Q: The target is a DUF2384 domain-containing protein.

Target sequence: MSVSFDTVRSLRKLVRLKLGATELERAYLNAPQTALGDRSPQEILERRDFYEIMRLSVMVSSMSPPNHSDTQAA

Starting binder: DELMKYFEELLNIAIPDDLSTEEKKEKARKLYEEFKEKFGDAEKFDEIKKKYKSKESIRKIVENSGDKDPGTLFVLIVILVFNMQ

Folding the sequences together gives this model.
């Protein structure tokens, strides 16, 4: 089951939005992670497998640039 | 298949910077109501919200990868992106 290319593009934009710089986005996308089964986020985006994309989306969404260091108290 | 449709729509609401916070919340609310109607999981959402109220808790779910419930992943994304609280 493959996720649409528009969705992949949107997720890449979210990565850039969270990290704030093209250099950081590229470094993140190319870095293998154990949580992704030793795949890089770029490989996940290329595979477009629905489950892998959902997991990646949760991980990217949980990234919070320090705009509000006190995001959740309780 | 239907979950994939809802997931893709949620990302399309969350990511563009040209929508106001109120517009994003309204669209996400409508999408969530459609999700509940098809999957019948209103109590599941409240349970997840209570249990996973921090980014750290949500990250642990993803890292453990033992959670194969795509509905839970959808709800977690809603919580993370829109702060439904």
């Amino acid at each position: 089951m493959s996720v649409s290319f528009d969705t992949v593009r949107s997720l890449r934009k979210l990565v850039r939005l969270k990290l704030g710089a093209t250099e950081l986005e590229r470094a993140y996308l190319n870095a293998p992670q154990t949580a992704l089964g030793d795949r890089s986020p770029q490989e996940i985006l290329e595979r477009r497998d629905f489950y892998e994309i959902m997991r990646l989306s949760v991980m990217v969404s949980s990234m919070s640039p320090p705009n509000h260091s006190d995001t959740q108290a309780a | 298949d239907e979950l994939m449709k809802y997931f893709e729509e949620l990302l399309n609401i969350a990511i563009p910077d040209d929508l106001s916070t109120e517009e994003k919340k309204e669209k996400a609310r409508k999408l969530y109501e459609e999700f509940k109607e098809k999957f019948g999981d209103a109590e599941k959402f409240d349970e997840i919200k209570k249990k996973y109220k921090s980014k750290e808790s949500i990250r642990k779910i993803v890292e453990n990868s033992g959670d194969k419930d795509p509905g839970t992943l959808f709800v977690l994304i809603v919580i993370l992106v829109f702060n439904m609280q």

A: All structures and binding outcomes here are computed predictions, not experimental measurements.

Q: What does the binder mutation I15Y do?

A: It is expected to reduce affinity. Ile15, in helix 1, rests against the target's Ser10, Lys13 and Leu14, and with tyrosine the binder has no reliable placement. The ring may be too bulky for this patch.

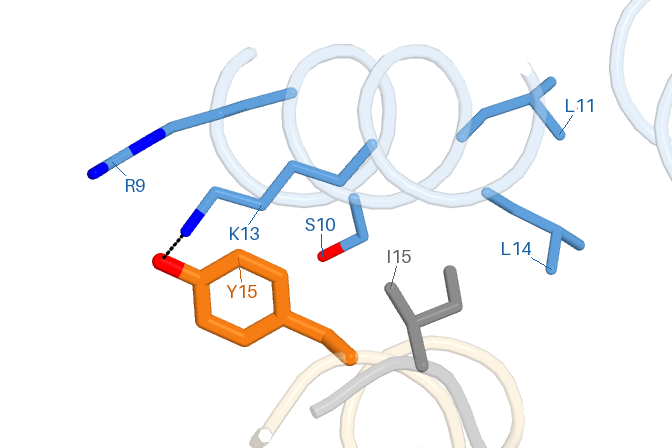
I15Y near target Ser10, Lys13 and Leu14, with the old side chain gray, the new one orange and target residues blue. Dashes in these pictures mark polar contacts in a single prediction; the text goes by what most predictions agree on, which may be fewer bonds.

Q: What about L80A, in helix 5?

A: This candidate ranks lower than the template, meaning the best design so far. Leu80 lies against the target's Val58, Ser61 and Ser62, while alanine leaves the binding geometry uncertain. Reduced packing may contribute, at least in this template.

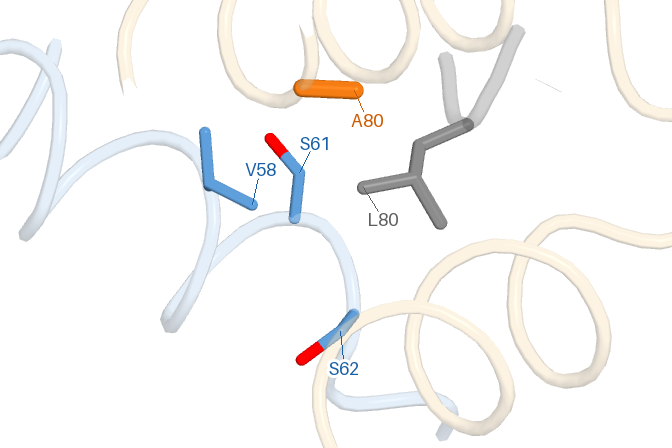
L80A overlaid on the template's pose, with target Val58, Ser61 and Ser62.

Q: And P70W, in the same helix?

A: It is predicted to be harmless. Pro70 touches target Met54, and tryptophan reaches Phe50 as well, while binder Ser65 gains a hydrogen bond to target Tyr51. The added contacts bring no clear advantage, so the template stays.

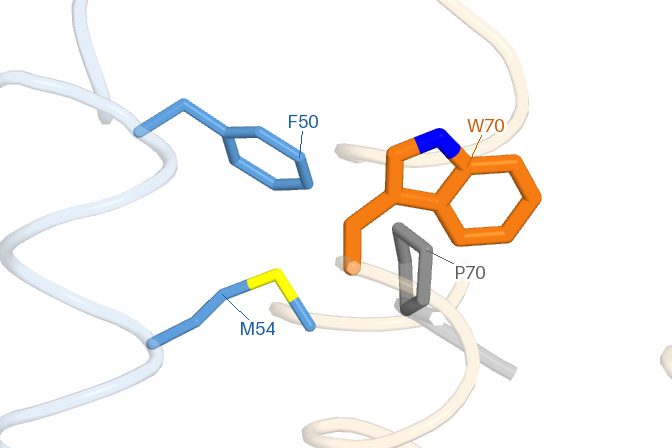
P70W beside target Phe50 and Met54.

Q: How does D1V fare?

A: The ranking hardly moves. Aspartate and valine at the binder's N-terminus both touch target Met1, suggesting that this contact needs no negative charge. Asp1 stays.

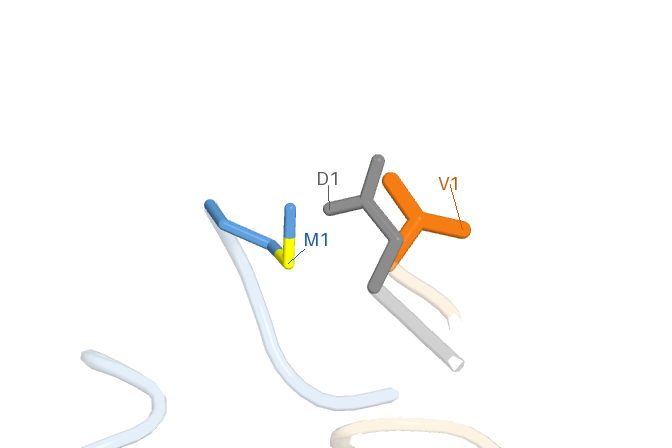
D1V beside target Met1.

Q: What happens when E8R reverses a charge in helix 1?

A: That is expected to hurt. Glu8 hydrogen-bonds to the backbone of target Ser4 and leans on Thr7, whereas arginine yields no dependable complex. A likely factor is that its side chain cannot accept a hydrogen bond as glutamate does.

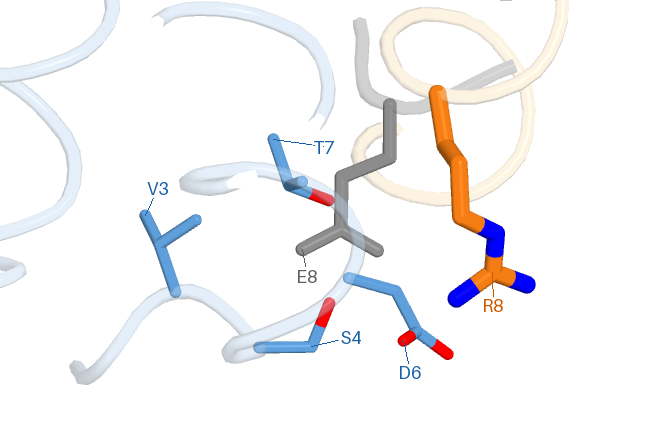
E8R with target Val3, Ser4, Asp6 and Thr7.

Q: How about F74V, in helix 5?

A: It is predicted to be damaging. Phe74 only grazes target Met54, yet valine leaves the binder's placement unresolved. So faint a contact doesn't explain this; perhaps the ring supports the binder's own fold.

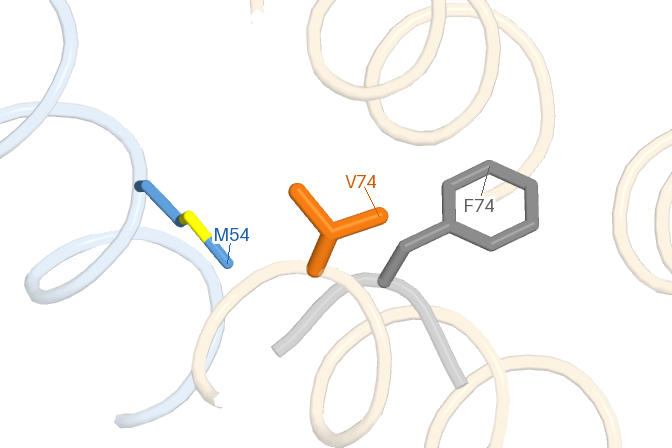
F74V near target Met54.

Q: What does I58T do in helix 4?

A: It is predicted to be tolerated, without replacing the template. Isoleucine and the smaller, more polar threonine both just brush target Val58, so the interface changes little.

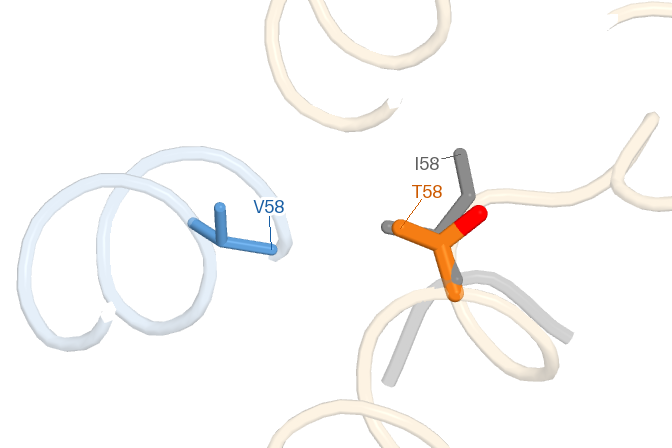
I58T near target Val58.

Q: And L11Y, in helix 1?

A: The candidate ranks lower. Binder Leu11 lightly touches the target's Thr7 and Ser57, and tyrosine gives no convincing arrangement. There may be too little room between the helices for a rigid ring.

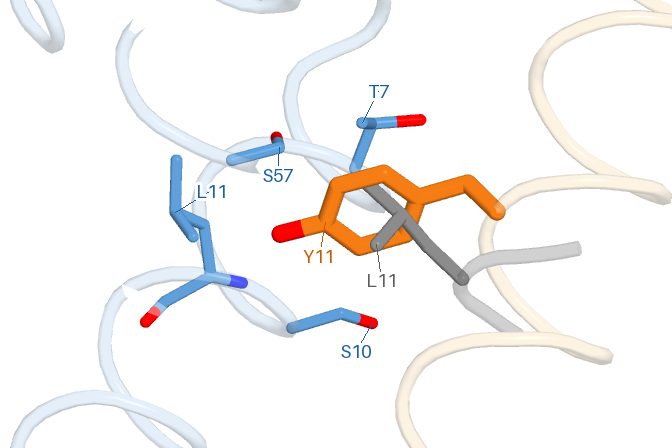
L11Y among target Thr7, Ser10, Leu11 and Ser57.

Q: What is the prediction for K68L?

A: It is expected to enhance affinity, and this candidate becomes the template. Lys68, in the loop before helix 5, scarcely reaches target Tyr51, whereas Leu68 hydrogen-bonds to it through the binder's backbone. Leucine's side chain cannot make such a bond, so it may act by changing how the loop sits.

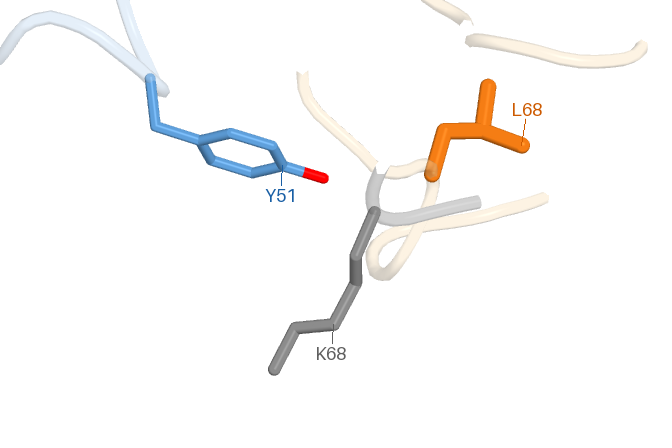
K68L beside target Tyr51.

Q: How does E63I compare with that template?

A: It is predicted to be harmful. Glu63, in helix 4, sits against target Ala35, and with isoleucine the docking becomes uncertain. A branched, nonpolar side chain may suit this spot poorly, though the contacts don't show why.

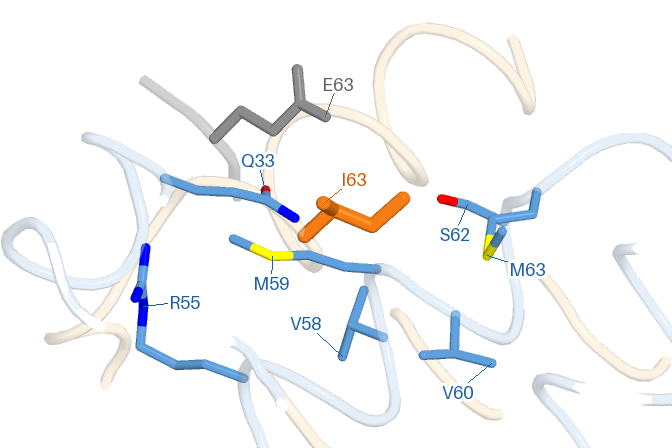
E63I overlaid on the template's pose, with target residues including Gln33, Arg55 and Met59.

Q: What about L80S?

A: It ranks about level and is not carried forward. Serine keeps leucine's contact with target Ser61 but gives up Val58 and Ser62, so a large side chain is evidently dispensable here. Its hydroxyl may suit this partly polar patch better than alanine, but the template now also carries K68L, which clouds the comparison.

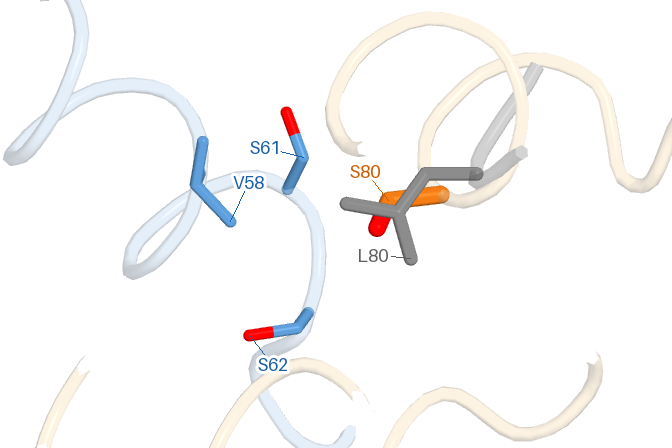
L80S with target Val58, Ser61 and Ser62.

Q: And L3Y, in helix 1?

A: Predicted affinity is essentially unchanged, and Leu3 stays. Both side chains lie against target Phe50, which seems to accept an aliphatic or aromatic partner. Binder Leu11 also picks up contact with target Ser57, without evident benefit.

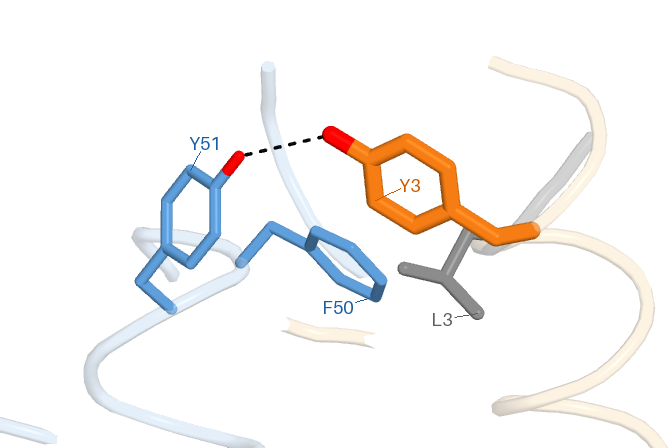
L3Y beside target Phe50 and Tyr51.

Q: How does K55V fare in helix 4?

A: It is expected to reduce affinity. Lys55 touches target Ser62 and sits near the similarly charged target Lys18. Valine would remove that repulsion, yet no trustworthy complex emerges. Its shorter reach or poorer fit to a helix may outweigh any relief.

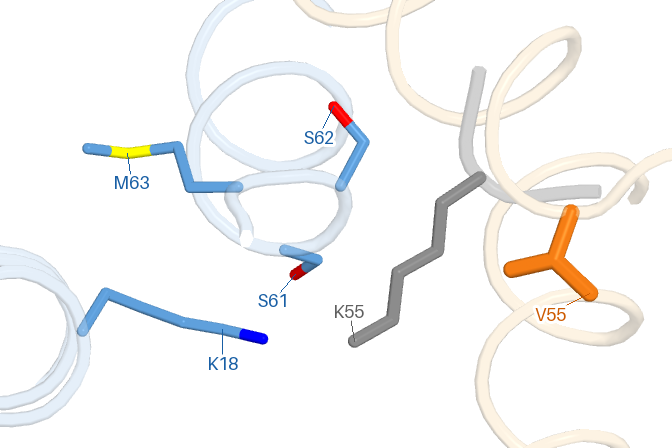
K55V overlaid on the template's pose, with target Lys18, Ser61, Ser62 and Met63.

Q: What does P16S do, in the loop after helix 1?

A: It ranks far higher and joins K68L in the template. Neither proline nor serine holds a lasting contact with the target, so the effect looks indirect. Binder Leu11 now settles against the target's Ser10 and Leu11, and the backbone of binder Ile15 hydrogen-bonds to target Lys13, although binder Glu8 loses its bond to target Ser4. Removing proline's rigid ring may let helix 1 seat itself better.

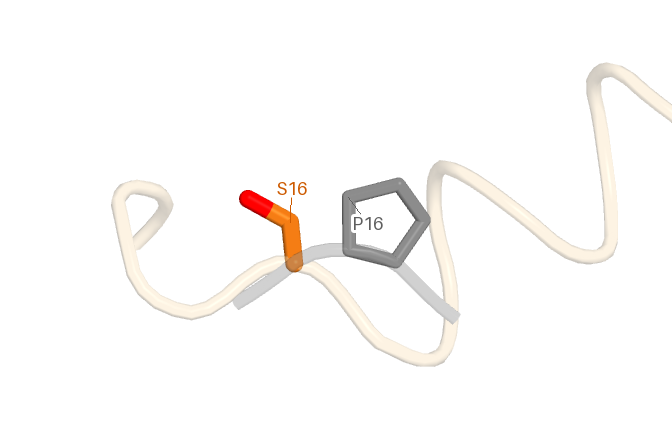
P16S, with no target residue close enough to draw.

Q: What about R59K, in helix 4?

A: It is predicted to be harmless but is not adopted. Arg59 presses against target Ser62 and hydrogen-bonds to its side chain and backbone, while lysine hardly reaches it. Binder Leu11 gains contact with target Leu14, so the lost bonds are perhaps offset, or simply worth little.

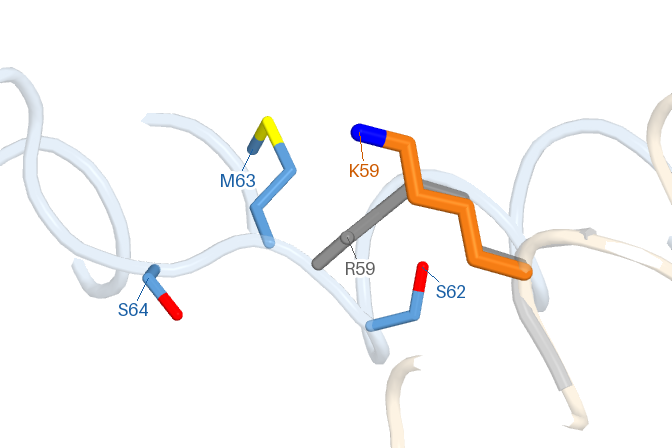
R59K near target Ser62, Met63 and Ser64.

Q: And I77Q, in helix 5?

A: It is predicted to be tolerated, and the template stays. Ile77 rests on target Val58; glutamine instead hydrogen-bonds to that residue's backbone and to target Ser57 and Ser61. Binder Leu11 gains contact with target Leu14, but binder Val62 loses packing against target Arg55, as do binder Leu73 and Leu76 against target Val58. The gains and losses may cancel.

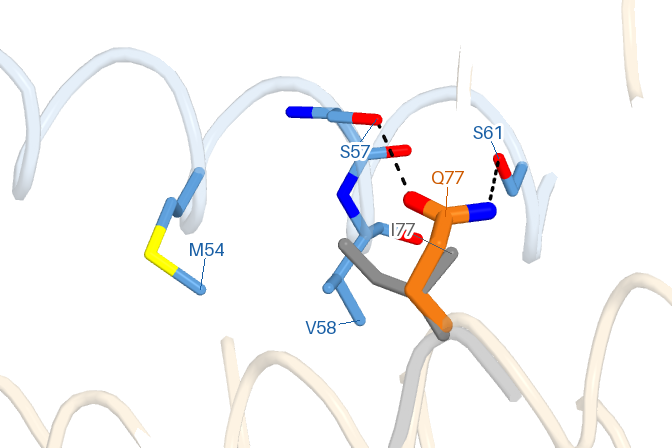
I77Q with target Met54, Ser57, Val58 and Ser61.

Q: How does D1S compare?

A: It is expected to help, and enters the template. Serine touches target Met1 just as aspartate does, while binder Phe7 gains contact with target Thr7, and binder Ile77 with target Ser57. Since valine makes no difference on the starting template, serine's small, polar character may matter more than the loss of charge, though the templates differ.

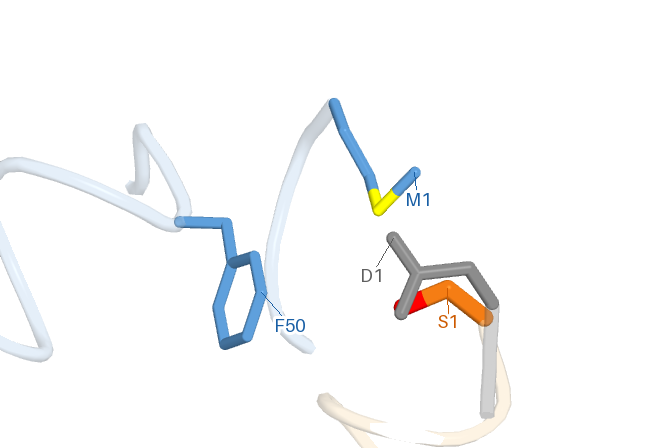
D1S near target Met1 and Phe50.

Q: What does R59K do with Ser1 in place?

A: It again ranks about the same, so Arg59 remains. Lysine gives up arginine's hydrogen bond and close contact with target Ser62, and the newly gained contacts of binder Phe7 and Ile77 disappear. Those contacts alone therefore seem unlikely to explain the benefit of D1S.

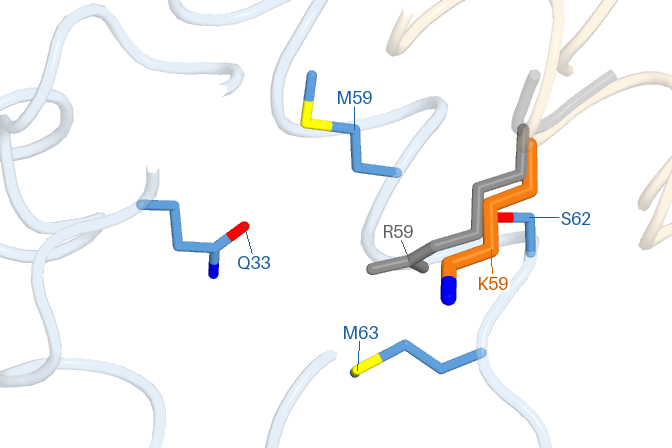
R59K with target Gln33, Met59, Ser62 and Met63.

Q: Which design is best overall?

A: D1S/P16S/K68L, which ranks far higher than the start and has a confidently predicted interface.

Its sequence: SELMKYFEELLNIAISDDLSTEEKKEKARKLYEEFKEKFGDAEKFDEIKKKYKSKESIRKIVENSGDLDPGTLFVLIVILVFNMQ

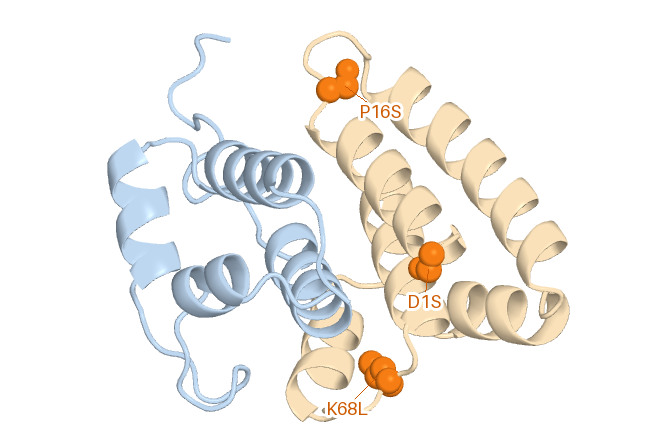
The whole final complex, with the target pale blue, the binder pale orange and the D1S/P16S/K68L side chains as orange spheres.

Q: What does this target want from a binder?

A: The predictions favor nonpolar side chains laid along the target's helices. From binder helix 1, Leu3, Met4 and Phe7 cover target Phe50, with Phe7 also reaching Ile53 and Met54. Binder Leu11 and Ile15 meet the target stretch from Ser10 to Leu17, and both rank above tyrosine. Binder Val62, Leu73, Leu76, Ile77 and Leu80 surround target Val58, although glutamine at 77 or serine at 80 is tolerated.

Polar contacts border this surface. The binder's backbone hydrogen-bonds to target Lys13, Tyr51 and Arg55, binder Glu8 bonds to target Thr7, and binder Asp17 forms a salt bridge with target Lys13. The predicted gains all come from outside the binder's helices, probably through positioning: serine at 16 above all, leucine at 68 and serine at 1.

On the templates where they appear, the predictions disfavor tyrosine at binder positions 11 and 15, arginine at 8, valine at 55 and 74, isoleucine at 63 and alanine at 80. They also favor judging the whole interface, because an added contact or hydrogen bond does not always raise a design's rank.